# Binder mutations against an NttA domain-containing protein

What is the target? It is the T2SS substrate NttA domain-containing protein from Thalassolituus, perhaps only one domain of it. Type II secretion systems (T2SS) carry proteins out of many Gram-negative bacteria.

Target sequence: MKLPLSFIFLTALSSFSSAFEVGRDEWTNAMTTALPNAFCQPQQFFRQCFDISEAQCMETATQTTRQCLQQFSAQFPQVFQQPADGSYWGTQVGQCAGEAYQTTLSKQFKNTAKCNDVNQWM

What does the site look like? It is mostly helical and rich in greasy residues, among them Trp27, Met31, Phe39, Phe45, Phe46, Val118 and Trp121. Glycines 86, 90, 94 and 98 leave little side chain in the way, and polar groups such as Gln41, Gln44, Gln95, Glu99 and Gln102 lie between and around them.

What is the first parent sequence? It is a 67-residue minibinder with three helices.

Starting binder: MMSGIDLLLIIIKMVADMIEEGKGDPITQQILQDMLQGMHEVLVEMDGLDPKEKERYEDILRRFEKK

Folding the sequences together gives this model.
């Protein structure tokens, strides 16, 4: 009897899980670059809704990304098994960095109708 | 300022934009895709989207279905 359809799901997960590894330092370094670049894209909430320069955006986003990476680093595996480790820890770091960014720049927040409407930024 | 689900939605859109623009090397692109997957899973587990937020989020997902 050929493999049932449920075994197709297991095969896909195994192939997906075992085909990709990234060292902790490489993952951490990539995140340190990727998140500030994402935050500070000119169209983003984090650029448009805070009264700061591009350089200040990059400096703040880099600082908060590093703080959040450090906060979780004791829990990081030495080797990230993708996608599961990247999905979990990328989410934790991303949420942490977004919160820390806003807290750090709270005095610069533009308290406008547009900047208080999530639908303008999704 | 944004918190909770609103912040998560904004970060999802931010990451989606980076992916669509093809920014970063292949490792960076994989990290961004993994982040998007993880945040999607968190959002699905949050039973708190109002109908307007749900419609907006489904619009984001449809953009990736066409790729």
């Amino acid at each position: 009897m050929k493999l049932p359809l449920s075994f197709i799901f297991l095969t896909a997960l195994s192939s997906f899980s075992s085909a990709f590894e990234v060292g902790r330092d490489e993952w951490t370094n990539a995140m340190t670059t990727a998140l500030p670049n994402a935050f500070c894209q000119p169209q983003q909430f984090f650029r448009q809704c805070f009264d700061i320069s591009e350089a200040q955006c990059m400096e703040t986003a880099t600082q908060t990304t590093r703080q959040c990476l450090q906060q979780f680093s004791a829990q990081f595996p030495q080797v990230f098994q993708q996608p599961a480790d990247g999905s979990y820890w990328g989410t934790q770091v991303g949420q942490c960095a977004g919160e820390a960014y806003q807290t750090t720049l709270s005095k610069q927040f533009k308290n406008t109708a547009k900047c208080n409407d999530v639908n303008q930024w999704m | 300022m944004m918190s909770g689900i609103d912040l998560l939605l904004i970060i999802i859109k931010m990451v989606a934009d980076m992916i669509e623009e093809g920014k970063g090397d292949p490792i960076t692109q994989q990290i961004l895709q993994d982040m998007l997957q993880g945040m999607h899973e968190v959002l699905v587990e949050m039973d708190g989207l109002d109908p307007k937020e749900k419609e907006r989020y489904e619009d984001i997902l449809r953009r990736f279905e066409k790729k």

How far can the answers be trusted? Every structure and outcome here is a computer prediction, and none has been tested in the laboratory.

## Mutations at Ile11, Ile31, Leu32 and Asp34

What happens to binding of the target when the binder carries leucine in place of Ile11, lysine in place of Ile31, histidine in place of Leu32 and tyrosine in place of Asp34?

Binding probably deteriorates, and by a lot, so the parent sequence stays. Ile31 sits against the target's Trp27 and Met31, whereas Lys31 reaches only Ala30. Tyr34 loses the hydrogen bond that Asp34 makes to target Gln82, and the whole binder shifts. A charged lysine in a greasy patch may be part of the cause, but the four mutations come together.

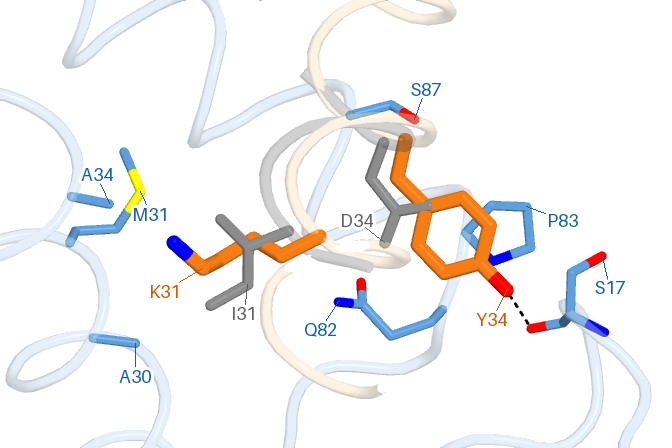
Lysine in place of Ile31 and tyrosine in place of Asp34, near target Ala30, Met31, Gln82 and Pro83; old side chains are gray, new ones orange and target residues blue. In every panel, a dashed line is a polar contact in that particular model; the text counts only contacts that most of the models share.

## Mutations at Asp6, Glu21, Ile31 and Gly38

Evaluate the effect of glutamate in place of Asp6, aspartate in place of Glu21, threonine in place of Ile31 and lysine in place of Gly38 on the affinity of the binder for the target.

Predicted affinity decreases sharply, and the parent sequence is kept. Glu6 still touches target Val118, and Thr31 still touches Trp27 and Met31. Asp21, with a shorter side chain, loses the hydrogen bond to target Gln43, and the unchanged Asp34 loses its own to Gln82. Threonine is smaller and more polar than isoleucine, which may weaken the greasy packing, though no mutation is isolated.

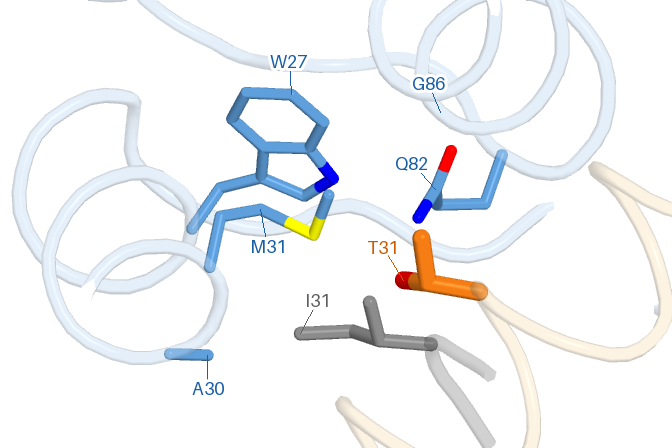
Threonine in place of Ile31, with target Trp27, Ala30 and Met31.

## Leucine in place of Lys13

Is the variant with leucine in place of Lys13 a weaker or stronger partner for the target?

Apparently neither, by prediction, so the parent sequence is unchanged. Lys13 lies on target Met122, and Leu13 covers Trp121 as well. That extra greasy contact may be offset by small losses elsewhere: the binder's Leu9 leaves Met122, and Arg56 drops a hydrogen bond to that residue's backbone.

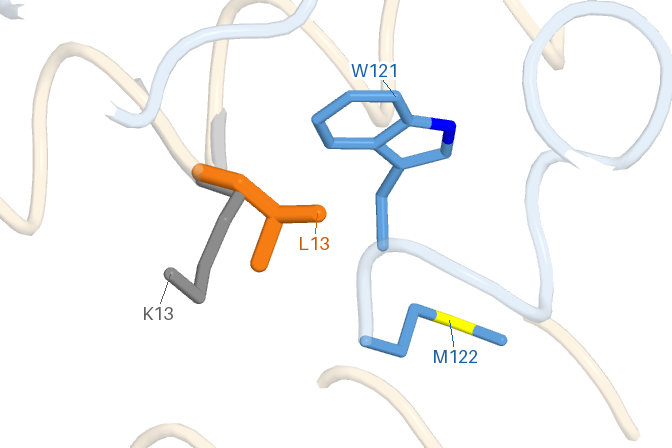
Leucine in place of Lys13, beside target Trp121 and Met122.

## Serine in place of Glu21

I'd welcome your opinion on whether serine in place of Glu21 pushes the affinity of the binder up or down.

Neither direction, the model suggests, and the parent sequence carries on. Glu21 makes a hydrogen bond to target Gln43, while the shorter Ser21 makes no lasting contact. The lost bond seems to count for little, perhaps because water can satisfy the same polar groups.

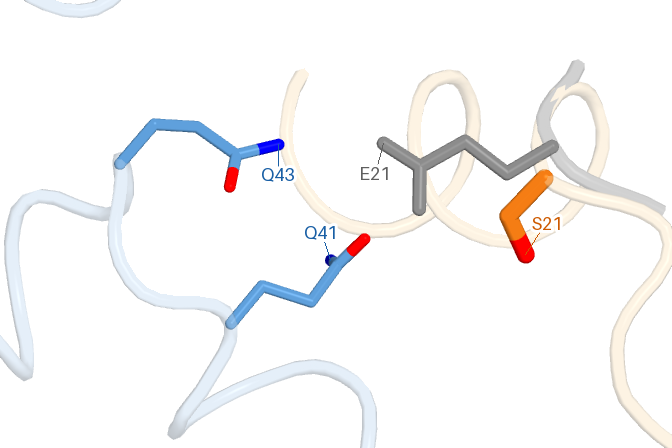
Serine in place of Glu21, near target Gln41 and Gln43.

## Lysine in place of Met1

What happens to binding of the target when the binder carries lysine in place of Met1?

Binding probably stays level, and the parent sequence remains. Met1, in the loop before helix 1, rests on target Gln102, Ser106 and Phe109; Lys1 only grazes that area. Packing at this end of the chain may therefore add little.

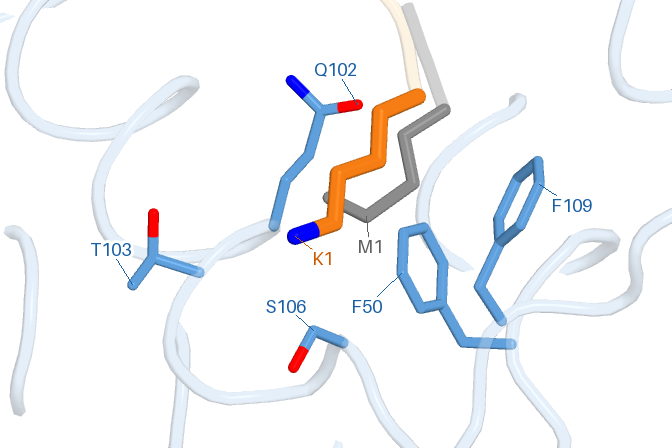
Lysine in place of Met1, near target Phe50, Gln102, Ser106 and Phe109.

## Mutations at Leu8, Met14, Glu53 and Tyr57

Evaluate the effect of glutamine in place of Leu8, phenylalanine in place of Met14, lysine in place of Glu53 and phenylalanine in place of Tyr57 on the affinity of the binder for the target.

Affinity is predicted to decrease, so the parent sequence holds. The direct contacts explain this poorly. Gln8 still meets target Gln95, Phe14 keeps every contact of Met14, including those with Phe39 and Phe46, and Lys53 gains Met122. Phe57 loses only a glancing touch on Met122. A stiff aromatic ring may fit less easily than flexible methionine, but that is only one candidate among four.

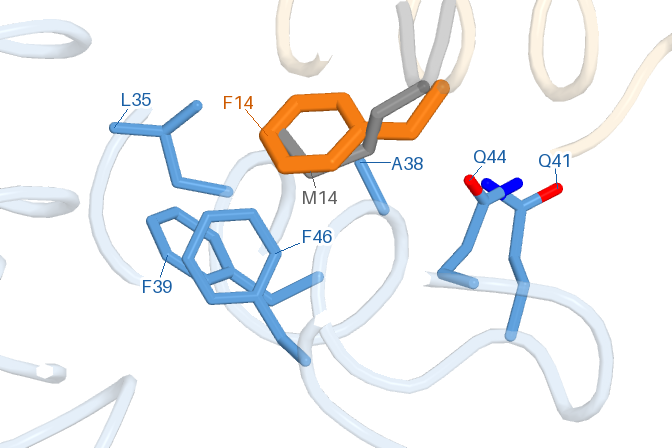
Phenylalanine in place of Met14, among target Ala38, Phe39, Gln44 and Phe46.

## Glutamine in place of Leu9

Is the variant with glutamine in place of Leu9 a weaker or stronger partner for the target?

Stronger, it appears from the prediction, and this mutant becomes the parent sequence. Leu9 packs against target Val118 and Met122; Gln9 keeps only Met122. Elsewhere, the backbone of the binder's Gly4 gains a hydrogen bond to target Gln95. A polar side chain may suit a spot partly open to water, and since this mutation is alone, the gain belongs to it.

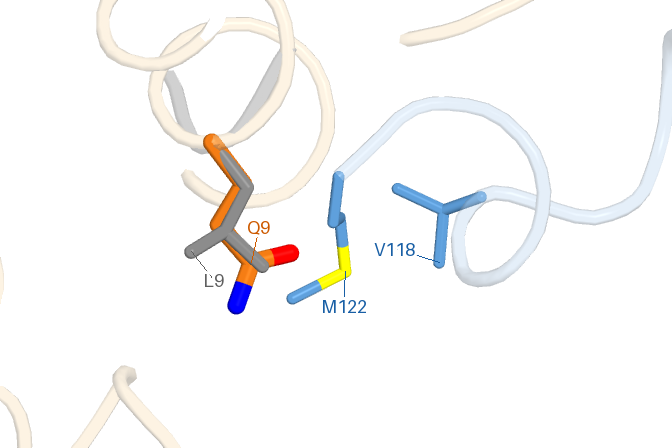
Glutamine in place of Leu9, near target Val118 and Met122.

## Arginine in place of Leu7

I'd welcome your opinion on whether arginine in place of Leu7 pushes the affinity of the binder up or down.

Neither, as far as the model can tell, so the parent sequence, now with Gln9, stays. Leu7 packs on target Phe46, Gly98 and Glu99. Arg7 gives up Phe46 but adds a hydrogen bond to Gln102, and the polar gain may balance the greasy loss.

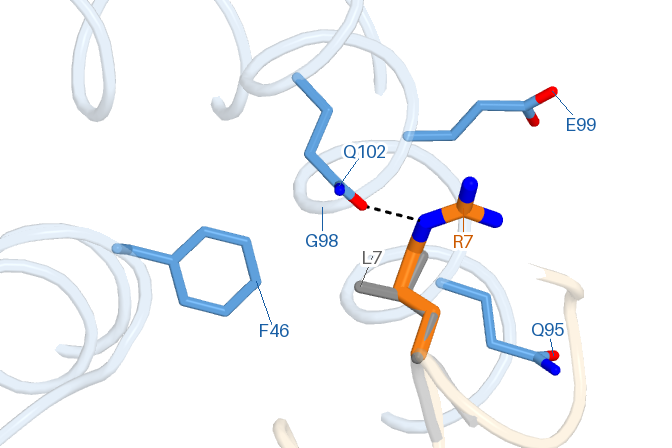
Arginine in place of Leu7, near target Phe46, Gly98, Glu99 and Gln102.

## Mutations at Met2, Asp6, Leu8 and Lys23

What happens to binding of the target when the binder carries glutamate in place of Met2, Asp6 and Lys23, and methionine in place of Leu8?

Binding probably stays level, with no change of parent sequence. Glu2 keeps target Phe45 and its backbone hydrogen bond to Gln102, but leaves Asn116 and Val118. Glu6 still touches Val118, Met8 still covers Gln95, and residue 23 merely brushes Gln41 either way. Two of the swaps are mild, one keeping the charge and one the greasy character, which may help explain the result.

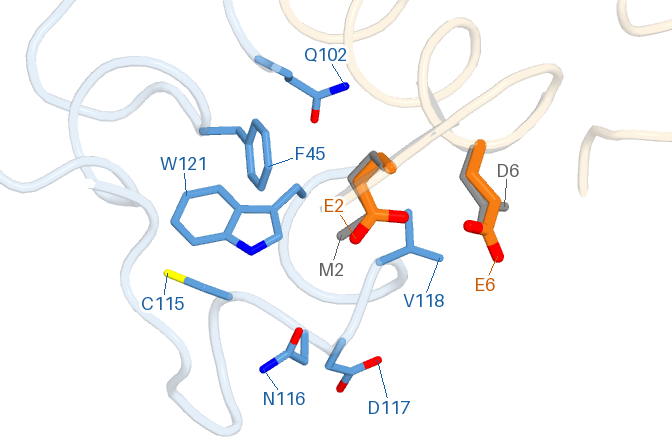
Glutamate in place of Met2 and Asp6, near target Phe45, Gln102, Asn116 and Val118.

## Mutations at Leu7, Met14, Asp17 and Glu21

Evaluate the effect of asparagine in place of Leu7, leucine in place of Met14, glutamine in place of Asp17 and lysine in place of Glu21 on the affinity of the binder for the target.

No discernible effect on affinity is predicted, and the parent sequence stands. Asn7 loses target Phe46 but forms hydrogen bonds to Gln102 and the backbone of Gln95. Leu14 keeps its greasy neighbors without the backbone bond to Gln41. Gln17 still bonds to Gln44, and Lys21 now bonds to Gln41. New polar contacts may make up for what is lost.

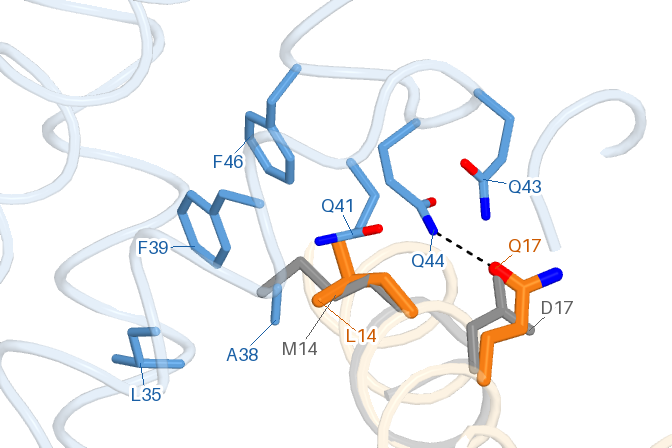
Leucine in place of Met14 and glutamine in place of Asp17, near target Phe39, Gln41, Gln44 and Phe46.

## Mutations at Asp6, Ile11, Lys23 and Met39

Is the variant with glutamate in place of Asp6 and Met39, valine in place of Ile11 and serine in place of Lys23 a weaker or stronger partner for the target?

Apparently neither, on the computed evidence, and the parent sequence is retained. Glu6 stays on target Val118, Val11 on Phe46, and Glu39 on Thr91, with its backbone hydrogen bond intact. Ser23 loses only a light touch on Gln41. Valine is nearly as greasy as isoleucine and just a little smaller, so a mild effect is plausible.

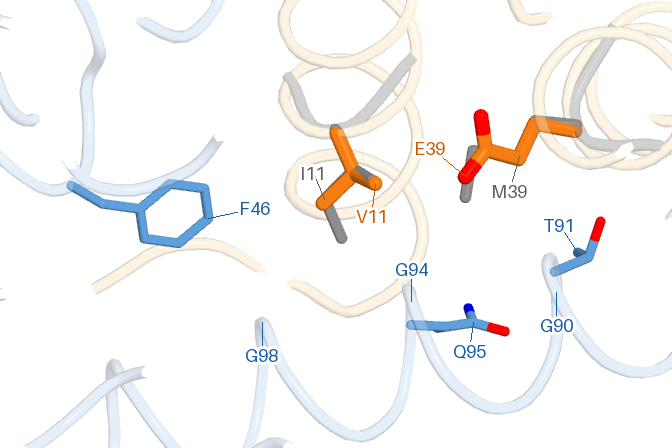
Valine in place of Ile11 and glutamate in place of Met39, near target Phe46, Gly90 and Thr91.

## Mutations at Gly4, Leu8, Asp17 and Ile27

I'd welcome your opinion on whether arginine in place of Gly4, asparagine in place of Leu8, serine in place of Asp17 and methionine in place of Ile27 push the affinity of the binder up or down.

Neither direction, it seems from the model, so the parent sequence remains. Arg4 forms a salt bridge with target Glu99, but the backbone bond from Gly4 to Gln95 goes. Asn8 still meets Gln95, Ser17 still bonds to Gln44, and Met27 moves from Glu26 to Ala30. The attraction of opposite charges may be cancelled by the lost backbone bond.

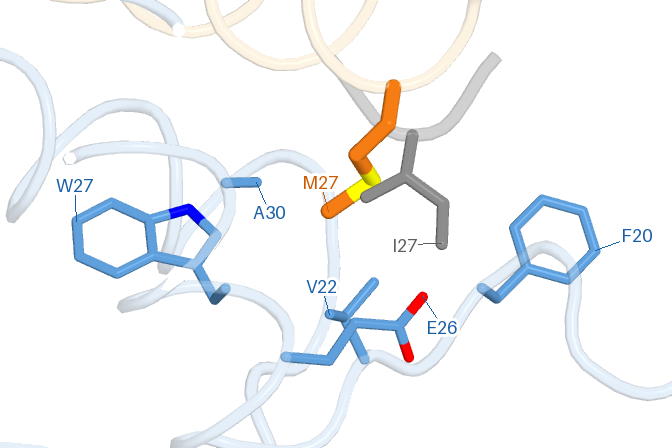
Methionine in place of Ile27, near target Glu26, Trp27 and Ala30.

## Mutations at Ile10, Asp17, Ile27 and Glu53

What happens to binding of the target when the binder carries aspartate in place of Ile10, arginine in place of Asp17, tyrosine in place of Ile27 and valine in place of Glu53?

Binding probably deteriorates severely, and the parent sequence is kept. The model cannot place this mutant reliably, so there are no new contacts to read. In the parent, Ile10 is buried against target Phe45, Phe46, Val118 and Trp121, Asp17 bonds to Gln44, Ile27 touches Glu26 and Glu53 touches Met122. A negative charge among those greasy residues is a likely suspect, though not an isolated one.

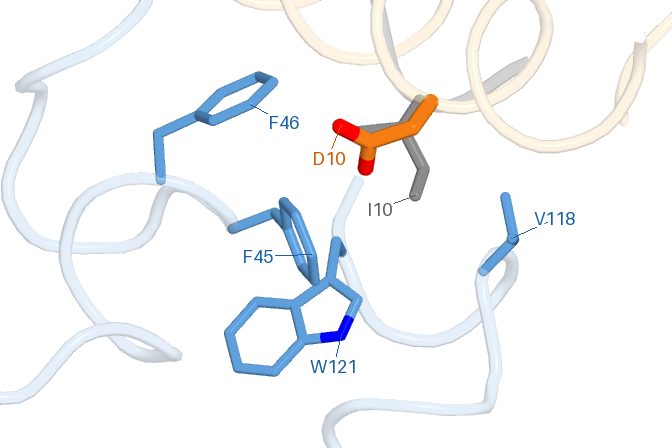
Aspartate in place of Ile10, near target Phe45, Phe46, Val118 and Trp121.

## Mutations at Ile10, Ile27, Asp34 and Glu53

Evaluate the effect of valine in place of Ile10, alanine in place of Ile27, tyrosine in place of Asp34 and glutamine in place of Glu53 on the affinity of the binder for the target.

Affinity is predicted to increase, and this mutant becomes the parent sequence. Val10 keeps target Phe45 and Phe46 but leaves Val118 and Trp121. Ala27 and Gln53 make only slight contact. Tyr34 trades the bond to Gln82 for packing on it, stays on Pro83 and Gly86, and adds a hydrogen bond to the backbone of Ala19. Tyrosine's large ring and polar hydroxyl may help, but the credit cannot be divided.

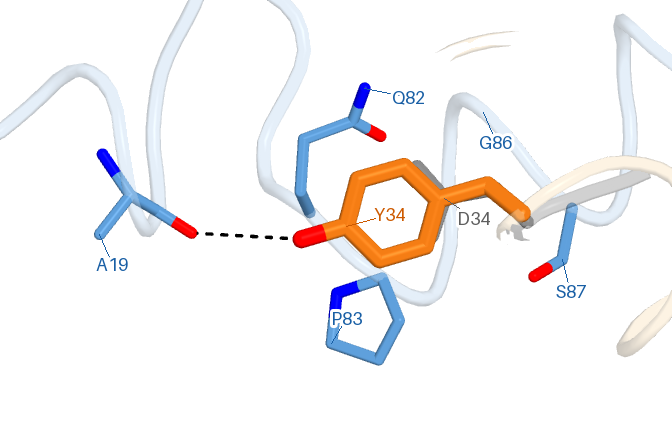
Tyrosine in place of Asp34, near target Ala19, Gln82, Pro83, Gly86 and Ser87.

## Mutations at Asp6, Leu7, Ile31 and Met35

Is the variant with leucine in place of Asp6, asparagine in place of Leu7 and Met35, and tryptophan in place of Ile31 a weaker or stronger partner for the target?

Much weaker, it appears from the prediction, so the parent sequence, now with Val10, Ala27, Tyr34 and Gln53, stays. Leu6 keeps target Val118, and Asn7 bonds to Gln102 and the backbone of Gln95. Trp31 loses Trp27 and Ala30, while Asn35 loses Met31 and Leu35, keeping only Gly90. Polar asparagine is a poor match for greasy neighbors, which may contribute alongside the bulky Trp31.

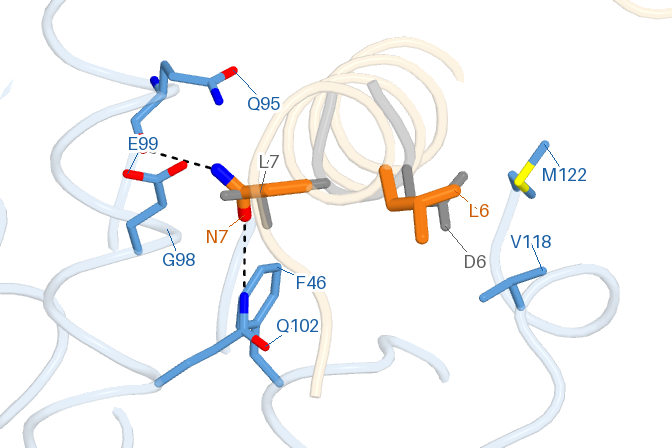
Asparagine in place of Leu7 and leucine in place of Asp6, near target Phe46, Gln95, Gln102 and Val118.

## Mutations at Asp6, Leu8, Glu21 and Gln53

I'd welcome your opinion on whether serine in place of Asp6, isoleucine in place of Leu8, asparagine in place of Glu21 and aspartate in place of Gln53 push the affinity of the binder up or down.

Neither way, by the model's estimate, and the parent sequence continues. Ser6 still touches target Val118, and Ile8 settles more firmly on Gln95. Asn21 loses the hydrogen bond to Gln43, and Asp53 still skims Met122. Leucine and isoleucine are alike in size and greasiness, so little change there is unsurprising.

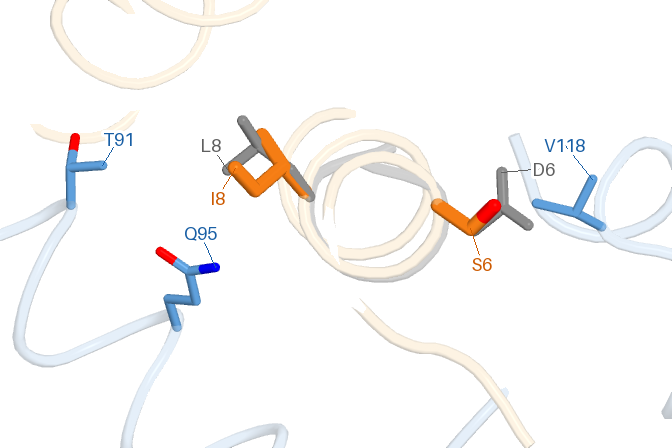
Isoleucine in place of Leu8 and serine in place of Asp6, near target Thr91, Gln95 and Val118.

## Mutations at Met1, Gln9, Asp17 and Thr28

What happens to binding of the target when the binder carries glutamine in place of Met1, lysine in place of Gln9, threonine in place of Asp17 and glutamate in place of Thr28?

Binding probably stays level, and the parent sequence is unchanged. Gln1 keeps only Phe109 of the target residues Met1 covers. Lys9 stays on Met122, Thr17 loses the bond to Gln44, and Glu28 adds Thr33 to Ala34. Lysine, like glutamine, is long and polar, which may be why position 9 accepts it.

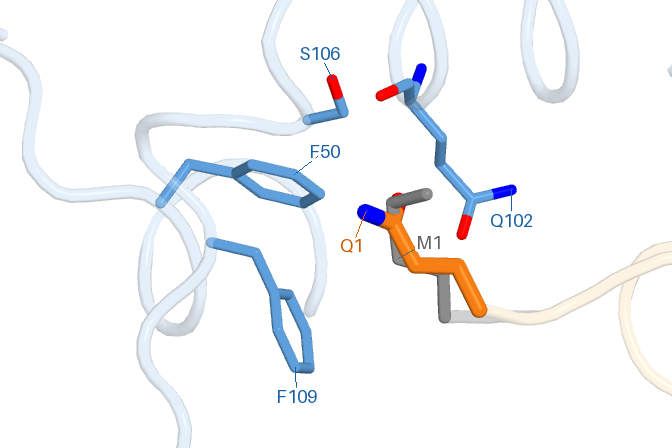
Glutamine in place of Met1, near target Phe50, Gln102, Ser106 and Phe109.

## Mutations at Met1, Leu7, Gln9 and Ile11

Evaluate the effect of glutamate in place of Met1, tryptophan in place of Leu7, isoleucine in place of Gln9 and alanine in place of Ile11 on the affinity of the binder for the target.

Predicted affinity falls drastically, so the parent sequence stays. Again the model finds no dependable placement, and the new contacts are unknown. In the parent, Met1 lies on target Phe50 and Phe109, Leu7 on Phe46 and Gly98, Gln9 on Met122 and Ile11 on Phe46. Tryptophan is far bulkier than leucine and may not fit, but any of the four could matter.

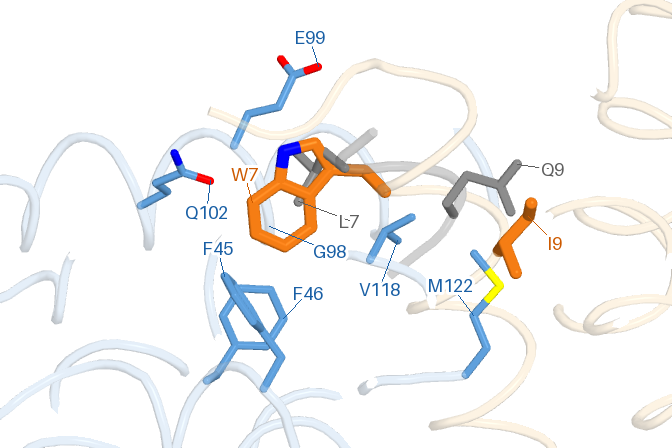
Tryptophan in place of Leu7 and isoleucine in place of Gln9, near target Phe46, Gly98, Val118 and Met122.

## Mutations at Met1, Leu7, Thr28 and Ile31

Is the variant with tyrosine in place of Met1, lysine in place of Leu7, aspartate in place of Thr28 and threonine in place of Ile31 a weaker or stronger partner for the target?

Weaker, it appears from the prediction, and the parent sequence is kept. Tyr1 makes no lasting contact. Lys7 gains a salt bridge with target Glu99 but loses Phe46 and Gly98. Asp28 touches Thr33 and Ala34, while Thr31 keeps Met31 and loses Trp27, Ala30 and Ala34. The smaller, more polar threonine may cover the greasy patch less well, though its share is unproven.

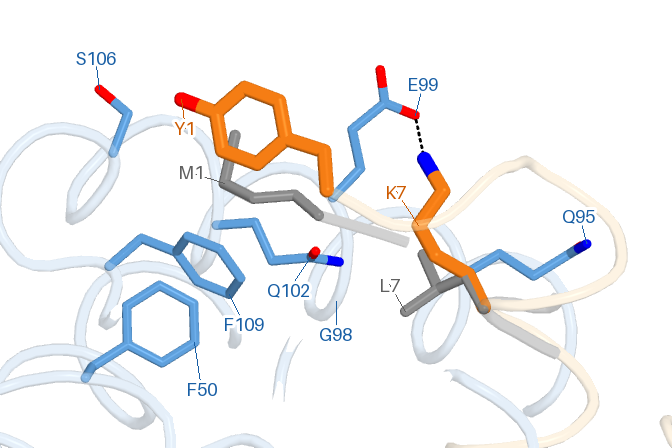
Tyrosine in place of Met1 and lysine in place of Leu7, near target Phe50, Glu99, Gln102 and Phe109.

## The final sequence

Which sequence is the overall best? It is the last parent, with Gln9, Val10, Ala27, Tyr34 and Gln53, and it is predicted to bind far better than the starting binder.

Final binder: MMSGIDLLQVIIKMVADMIEEGKGDPATQQILQYMLQGMHEVLVEMDGLDPKQKERYEDILRRFEKK

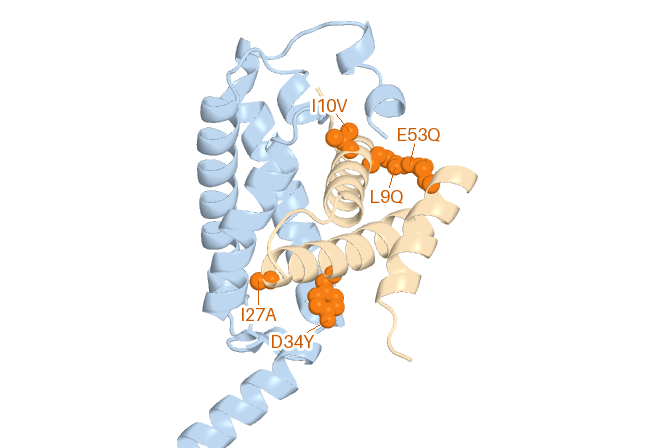
The whole final complex, target in pale blue and binder in pale orange, with side chains that differ from the start as orange spheres.

## What this target wants from a binder

Which positions carry the interface? The predictions favor greasy side chains on two helices. On helix 1, residues 10, 11 and 14 face target Phe45, Phe46 and Phe39. Valine is accepted at 10 and 11, and leucine at 14. On helix 2, Ile31 and Met35 cover Trp27, Met31 and Leu35. Every mutant changed at 31 is predicted to be worse, whether it carries lysine, threonine or tryptophan, but always with other mutations present.

Where does polarity help? Glutamine at position 9 has the clearest support, because it was tried alone. Tyr34 belongs to the best sequence, yet it also appears in an early mutant that does much worse, so its value depends on company or remains uncertain.

Where is there freedom? Single mutations at 1, 13 and 21 change little, and position 7 tolerates arginine. Position 17 accepts several small or polar side chains.

What is best avoided? The predictions advise against charge at 10 or 31, asparagine at 35 and tryptophan at 7 or 31. These warnings come from combined mutations, so each is a reasonable suspicion and not a settled rule.